# Substitutions in a minibinder against ribosomal protein bS6

The target is small ribosomal subunit protein bS6 from Clostridia: MRAYECLYLVRPDIEDEAYTALVEKFNGVITSGGGEIESVDEWGKRRLAYEVRDYRDGKYILVQFSSNHEVSHEMERLMRISDDVLRFMVTRREEEK

The starting design is a 90-residue minibinder: MLEEILEELEEIFDEFKETKDPAKFMDDIEELAKKYGIKMSRSGGDIMITMTKSGGRKKEYVLPDLDDENPDYELFFIAVLRFIKDFYDQ

In silico complex, binder last:
């Protein structure tokens, strides 16, 4: 089990129900894969520093979780093919020595 | 110290928004890290950031490198900001 953070950006014009389903889907990938969610922090709609796919705003979600590598890869795979996810970044925290 | 590092990092990103030069952006971040004793290295498509606390304990972060088809420099900048703040947030 390793500690991960995923910061992802959702298109701002997503419908509320679709937004909720999307966030729950990604959280479910973590938990169903045997991972543990430490926090889900929804930053809300924010102005982007530069346009992404012609959007000037986006909704940021930060998920801190622990999982095996396969779960993190599945997260990346699903986010990469999602029409609603504009950008994402998964980072790994190493254990302190 | 934290305020100084954050101000310089923000200046680097502001410059990048104008220049659109990824190599300079990364070079400037590496120089900033060196100035404040933050170790950065690249290996196998990842970037490792190592920060050392008083007493020699190390905290390491692994981020994806920005050489992809669709690099997100703003997310990278935010991730670096967060790690630096987390390190100093004792």
């Amino acid at each position: 089990m390793r500690a991960y953070e995923c910061l992802y950006l959702v298109r701002p014009d997503i419908e509320d129900e679709a937004y909720t389903a999307l966030v729950e889907k990604f959280n479910g990938v973590i938990t169903s894969g045997g991972g543990e969610i430490e926090s889900v922090d929804e930053w809300g709609k924010r102005r982007l520093a530069y346009e992404v796919r012609d959007y000037r705003d986006g909704k940021y979600i930060l998920v801190q979780f622990s999982s095996n590598h396969e779960v993190s890869h599945e997260m990346e795979r699903l986010m990469r093919i999602s029409d609603d996810v504009l950008r994402f970044m998964v980072t790994r925290r190493e254990e302190e020595k | 110290m934290l305020e100084e590092i954050l101000e310089e990092l923000e200046e680097i990103f502001d410059e990048f928004k104008e220049t659109k030069d990824p190599a300079k952006f990364m070079d400037d971040i590496e120089e900033l890290a060196k100035k404040y004793g933050i170790k950065m290295s690249r290996s196998g498509g990842d970037i490792m950031i190592t920060m050392t606390k008083s007493g020699g304990r190390k905290k390491e972060y692994v981020l994806p490198d920005l050489d992809d088809e669709n690099p997100d420099y703003e997310l990278f900048f935010i991730a670096v900001l967060r790690f630096i703040k987390d390190f100093y947030d004792q």

The site spans the target's β-sheet and a neighboring loop carrying Ala49 and Tyr50. The sheet presents Leu7, Trp43, Tyr60, Leu62, Met89 and Thr91, along with charged Glu5, Arg87 and Arg93. The binder lays its third helix across this face and pairs its third strand with the target strand around Arg92 and Glu94.

All structures and binding outcomes here are computed predictions, and experiments might show otherwise. Each design substitutes binder residues in the running best, which is initially the starting design.

## Design 1: glutamate in place of both Val62 and Pro64

Val62 pairs its backbone with target Arg92, and Pro64 rests against target Met89. The double glutamate variant is predicted to perform worse than the running best. It finds no reliable placement, possibly because charged side chains suit the surface around Met89 poorly.

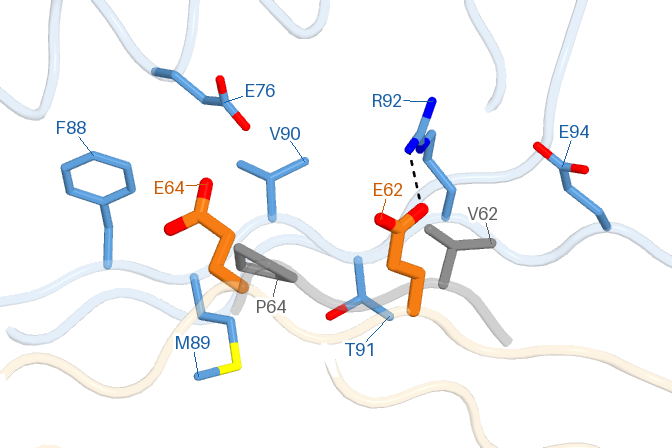
Glutamate in place of Val62 and Pro64 near target Met89 and Arg92, with old side chains gray, new ones orange and target residues blue. Throughout, dashed lines are the polar contacts of just the one model drawn; only those that persist from model to model count as bonds in the text.

## Design 2: valine in place of Lys17, tyrosine in place of Leu75

Lys17 grazes target Ala49, while Leu75 nestles among target Leu7, Tyr60, Arg87, Phe88 and Met89. Relative to the running best, the pair seems to disfavor complex formation in the model. The binder's position becomes uncertain. Tyrosine may be too large for the leucine's pocket, though this design does not isolate it.

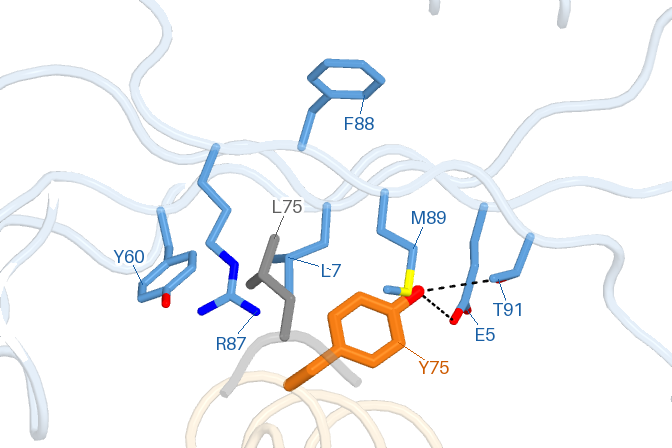
Tyrosine in place of Leu75, with target Leu7, Tyr60 and Met89.

## Design 3: tryptophan in place of Tyr73, serine in place of Glu74

Both original residues hydrogen-bond through their backbones to target Tyr50, and Glu74 also bonds to the backbone of target Ala49. The computed verdict is reduced binding. No dependable arrangement emerges, but serine may be too short to reach the loop as glutamate does.

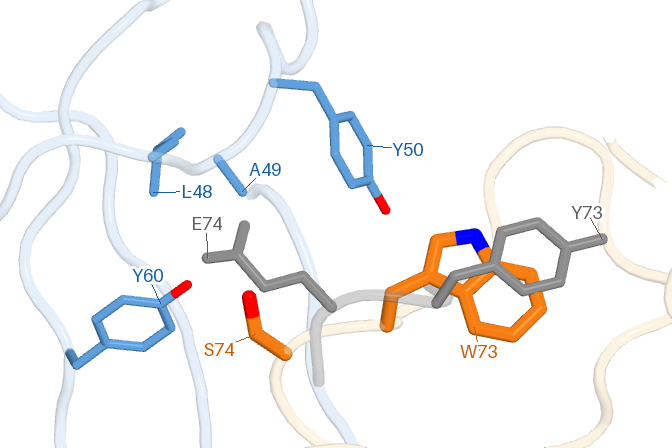
Tryptophan in place of Tyr73 and serine in place of Glu74, overlaid on the earlier pose beside target Ala49 and Tyr50.

## Design 4: threonine in place of Arg57

Arg57, in the third strand, only brushes target Glu96. Carrying threonine, the modelled complex appears far more stable than the running best, and the substitution is kept. Thr57 makes no lasting contact, although binder Leu63 now meets target Met89. The contacts hardly explain so large a gain; threonine's preference for strands may contribute.

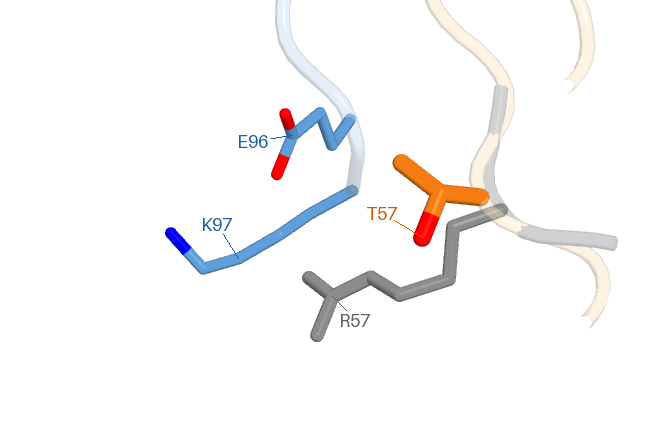
Threonine in place of Arg57, with target Glu96 and Lys97.

## Design 5: valine in place of Ile12, leucine in place of Glu60

Ile12, in the first helix, has no regular target partner, while Glu60 pairs its backbone with target Glu94. Together the substitutions improve predicted binding, and both carry forward.

Val12 stays out of contact, and Leu60 lies against target Thr91. Binder Thr57 gains backbone pairing with target Glu96, binder Lys58 forms a salt bridge with target Glu95, and binder Val62 loses its backbone bond to target Arg92. This suggests that the strand shifts register, perhaps helped by a nonpolar side chain covering Thr91.

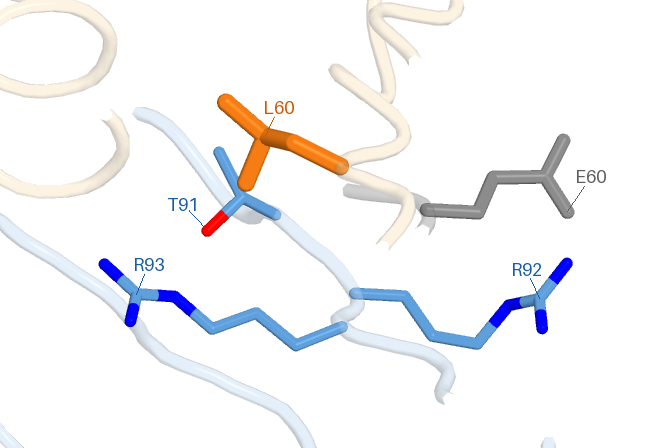
Leucine in place of Glu60 near target Thr91 and Arg93, with the old binder overlaid on the new pose.

## Design 6: glutamine in place of Leu63

Leu63, just beyond the strand, touches target Tyr4 and Val90 and pairs with the latter's backbone. The variant's predicted grip neither tightens nor loosens, so leucine stays. Gln63 only skims Val90, which suggests that the leucine's contacts are dispensable.

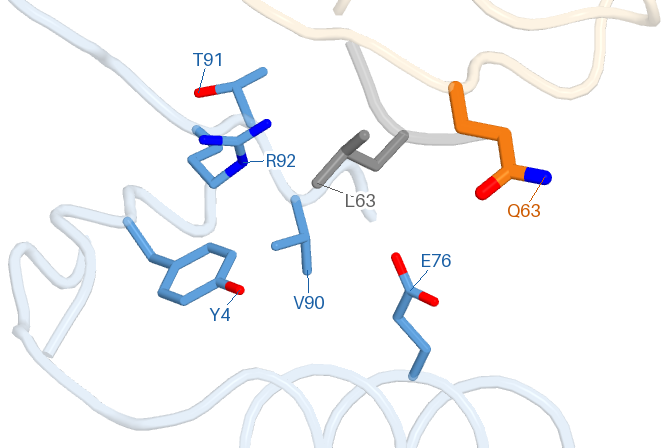
Glutamine in place of Leu63, with target Tyr4 and Val90.

## Design 7: tyrosine in place of Leu63, isoleucine in place of Leu75

Leu63 adjoins target Tyr4 and Val90, and Leu75 fills the pocket by target Leu7. In the model, this variant performs on par with the running best and is set aside. Tyr63 adds a hydrogen bond to target Arg92 without evident benefit. Ile75 keeps the leucine's partners, consistent with a pocket that accepts aliphatic side chains of this size.

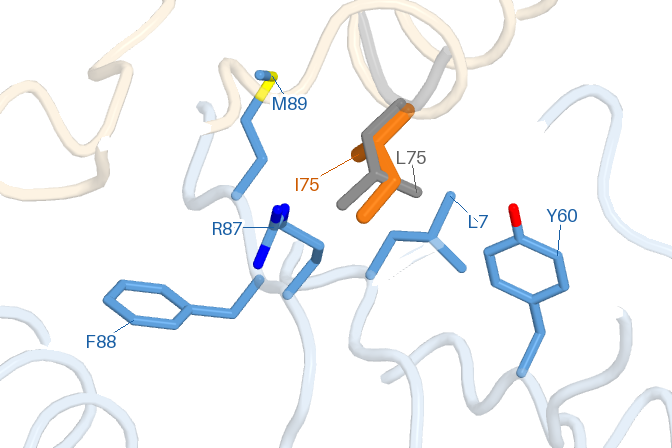
Isoleucine in place of Leu75, with target Leu7, Tyr60 and Met89.

## Design 8: glutamate in place of Lys58, tryptophan in place of Leu60

Lys58 forms the salt bridge to target Glu95, and Leu60 covers target Thr91. Relative to the running best, the pair is predicted to strongly disfavor complex formation. The binder has no clear placement. Repulsion from Glu95, crowding by tryptophan, or both could disrupt the strand pairing.

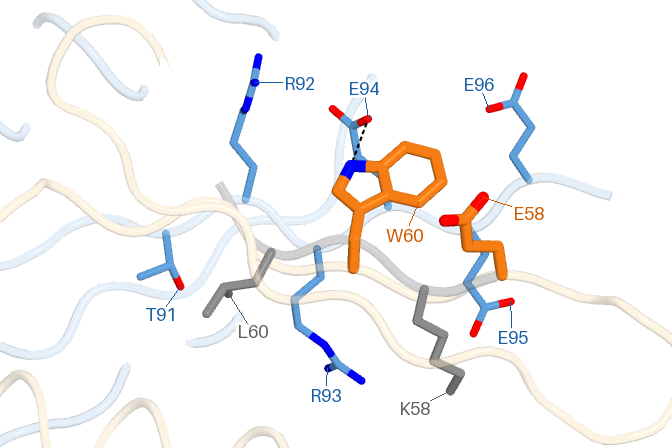
Glutamate in place of Lys58 and tryptophan in place of Leu60, along target Thr91 to Glu96.

## Design 9: alanine in place of Gln90

Gln90 ends the binder and has no persistent target contact. The predicted verdict on alanine is unchanged binding, and it is not kept. Ala90 likewise makes no lasting contact, which probably explains the indifference.

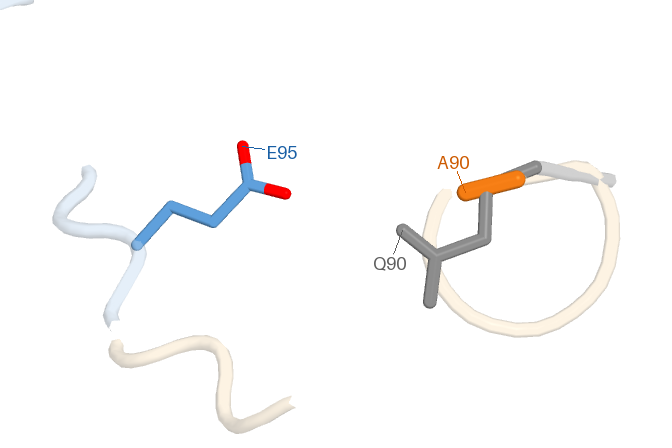
Alanine in place of Gln90, with target Glu95.

## Design 10: proline in place of Asp72, methionine in place of Ala79

Asp72, just before the third helix, now only grazes target Arg87 and Met89. Ala79, within that helix, scarcely reaches target Met89 and Thr91. Carrying both substitutions, the computed complex appears more stable and becomes the running best.

Pro72 leans on target Arg87, and Met79 extends to target Glu5, Leu7, Leu62 and Thr91, though binder Glu74 loses contact with target Tyr50. Methionine plausibly fills space that alanine leaves empty, while proline may stiffen the approach to the helix.

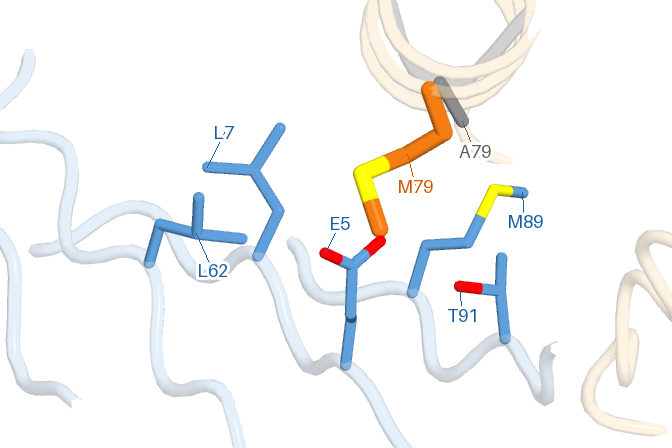
Methionine in place of Ala79, with target Glu5, Leu7, Leu62 and Thr91.

## Design 11: glutamate in place of Asp46

Asp46 sits in the second strand, away from the target. Glutamate has no appreciable effect on predicted binding and is not retained. It preserves the charge and remains outside the interface.

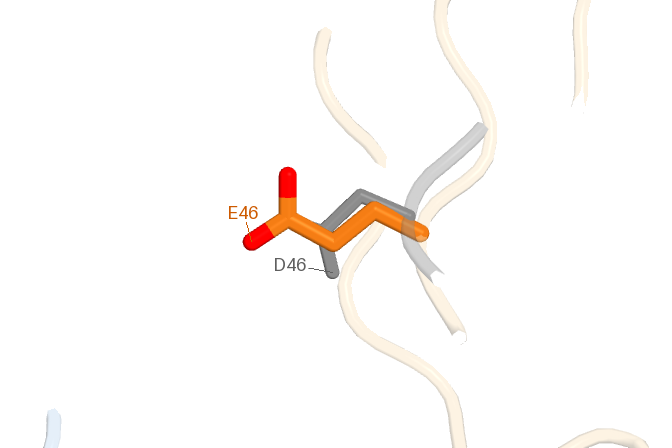
Glutamate in place of Asp46, with no target residue near enough to draw.

## Design 12: tyrosine in place of Thr57

Thr57 pairs its backbone with target Glu96. The tyrosine variant's modelled grip is about the same, so threonine remains. Tyr57 keeps the pairing, touches target Glu95 and adds a hydrogen bond to Glu96. Binder Lys59, however, loses its salt bridge to Glu96, so the changes may cancel.

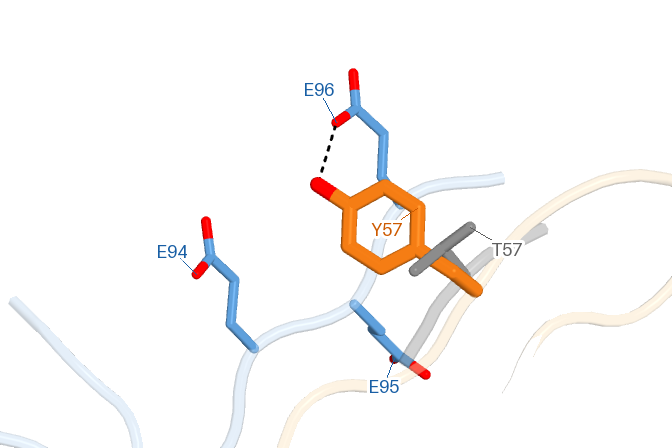
Tyrosine in place of Thr57, with target Glu94, Glu95 and Glu96.

## Design 13: asparagine in place of Tyr61, valine in place of Phe76

Tyr61 pairs its backbone with target Arg92, lies along Arg92 and Glu94, and hydrogen-bonds to the latter. Phe76, in the third helix, contacts target Met89. The variant is predicted to perform far worse than the running best. Asn61 holds Arg92 but loses Glu94, while Val76 still reaches Met89. Losing either aromatic ring could leave the interface less well filled.

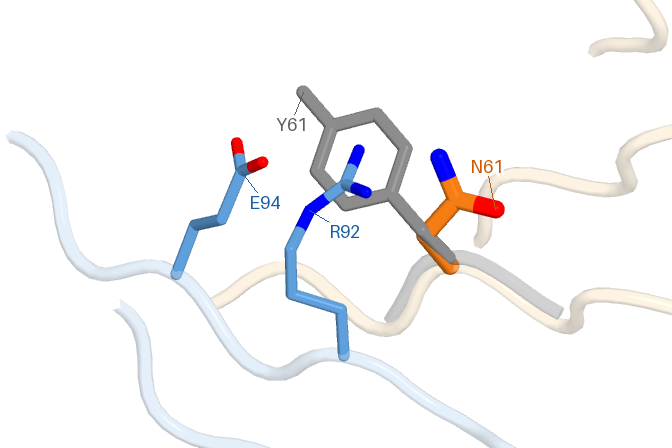
Asparagine in place of Tyr61, with target Arg92 and Glu94.

## Design 14: serine in place of Leu63, phenylalanine in place of Pro71

Leu63 contacts target Tyr4 and Val90, and loop residue Pro71 lightly touches target Tyr50. Relative to the running best, the pair seems to favor complex formation in the model, and both are kept.

Ser63 gives up the leucine's contacts and merely brushes target Glu76, while Phe71 settles against target Met89. Added nonpolar cover on Met89 is a plausible cause, although neither substitution is tested alone.

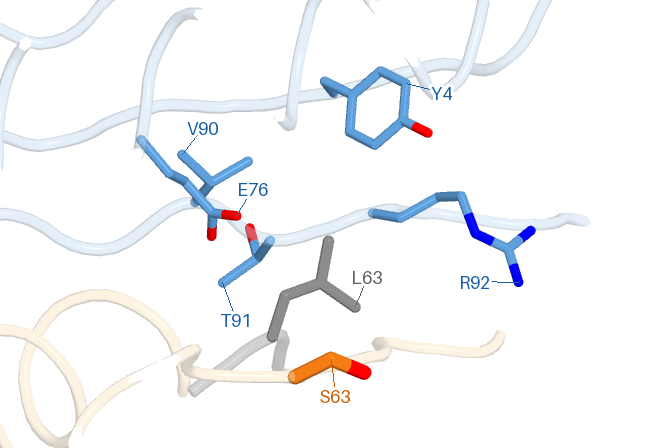
Serine in place of Leu63, with target Tyr4, Glu76 and Val90.

## Design 15: valine in place of Lys17

Lys17, in the first helix, by now rests against target Ala49. The computed verdict on valine is improved binding, and it carries forward. Val17 keeps that contact, and binder Ile78 gains one with target Tyr60. A compact nonpolar side chain may suit Ala49 better. This also points to Tyr75 as the liability in design 2, although the surrounding sequence differs.

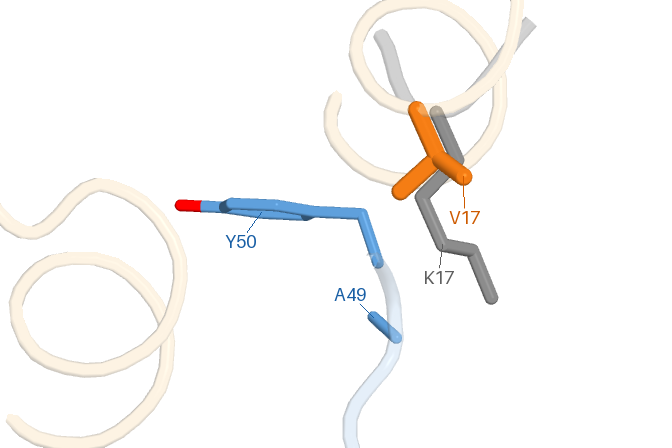
Valine in place of Lys17, with target Ala49 and Tyr50.

## Design 16: glutamate in place of Asp46, isoleucine in place of Val62

Asp46 lies outside the interface, and Val62 now touches target Met89. Carrying both substitutions, the modelled complex appears as stable as the running best, which stands. Glu46 stays out of contact, and Ile62 additionally reaches target Thr91, but valine apparently supplies enough nonpolar surface.

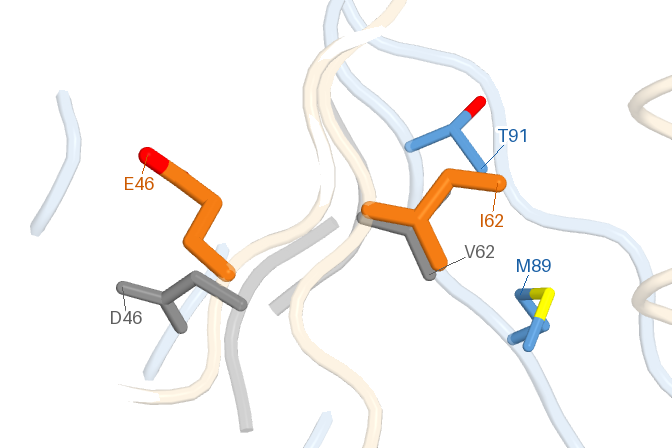
Glutamate in place of Asp46 and isoleucine in place of Val62, with target Met89 and Thr91.

## Design 17: phenylalanine in place of Tyr73, tryptophan in place of Phe83

In the third helix, Tyr73 bonds through its backbone to target Tyr50, and Phe83 lies against target Arg93. The pair weakens predicted binding. Both interactions persist, so the contacts do not explain the loss.

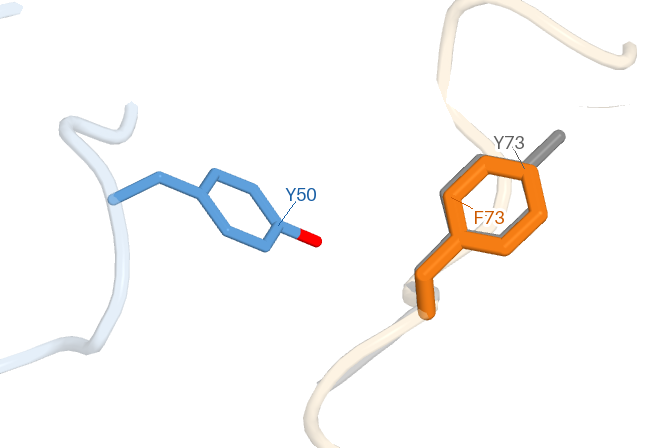
Phenylalanine in place of Tyr73, with target Tyr50.

## Design 18: proline in place of Tyr73

Tyr73 makes its backbone bond to target Tyr50 from the start of the helix. The proline variant's predicted grip loosens. That bond disappears, and binder Val17 and Glu74 lose hold of target Ala49. Proline lacks a backbone amide hydrogen, which may undo the attachment to this loop.

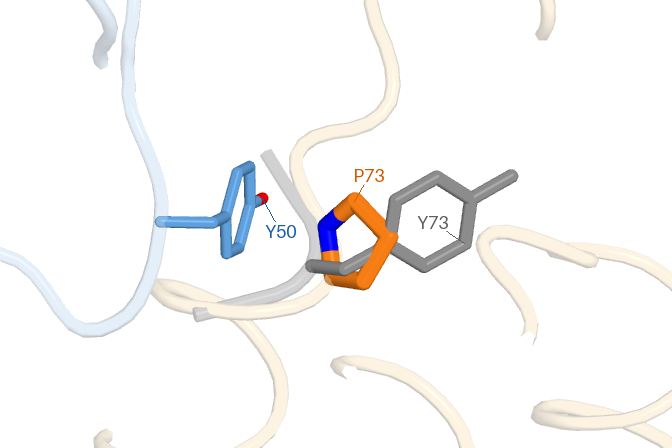
Proline in place of Tyr73, with target Tyr50.

## Design 19: methionine in place of Pro72, serine in place of Met79

Pro72 touches target Arg87 and Met89, while Met79 spans target Glu5, Leu7, Leu62 and Thr91. The variant is computed to perform worse than the running best. Met72 reaches target Leu9, Tyr50, Val52 and Arg87, but Ser79 makes only glancing contact with the sheet. Emptying the space at position 79 may outweigh anything gained at 72.

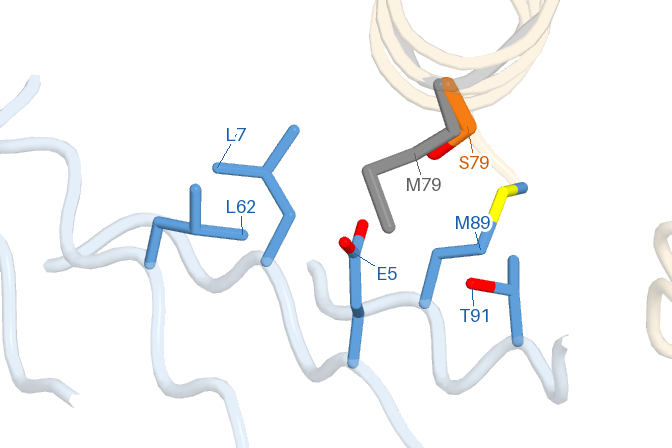
Serine in place of Met79, with target Leu7, Leu62 and Thr91.

## The resulting design

Design 15 is the best overall: MLEEILEELEEVFDEFVETKDPAKFMDDIEELAKKYGIKMSRSGGDIMITMTKSGGTKKLYVSPDLDDENFPYELFFIMVLRFIKDFYDQ

It carries Val12, Val17, Thr57, Leu60, Ser63, Phe71, Pro72 and Met79. Its predicted binding is far better than that of the starting design, and its interface is modelled with confidence.

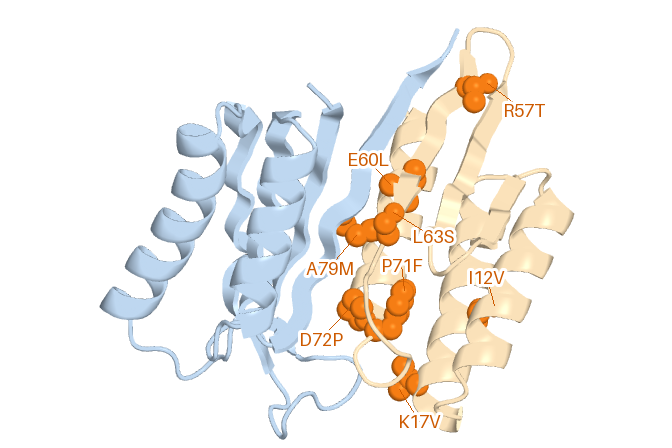
The final complex, with the target pale blue, the binder pale orange and side chains that differ from the start as orange spheres.

## What this target wants from a binder

On the target's sheet, the predictions favor a nonpolar helix face. Binder position 75 takes leucine or isoleucine, and Ile78 and a long side chain such as Met79 complete the cover around target Leu7. Binder Val62, Phe71, Pro72 and Phe76 surround target Met89, while binder Arg82 and Asp86 form salt bridges with target Glu5 and Arg93, respectively.

Along target Arg92 to Glu96, they favor a paired binder strand with threonine or tyrosine at 57, lysine at 58, leucine at 60 and tyrosine at 61. At the target's Ala49 and Tyr50 loop, they favor valine at binder position 17 and intact hydrogen bonds from Tyr73 and Glu74. Binder positions 46, 63 and 90 tolerate the substitutions tried.

The predictions argue against proline at binder position 73. Less certainly, because the evidence comes from paired substitutions, they discourage acidic residues at 58, 62 and 64, bulky aromatics at 60 and 75, and smaller side chains at 61, 74, 76 and 79.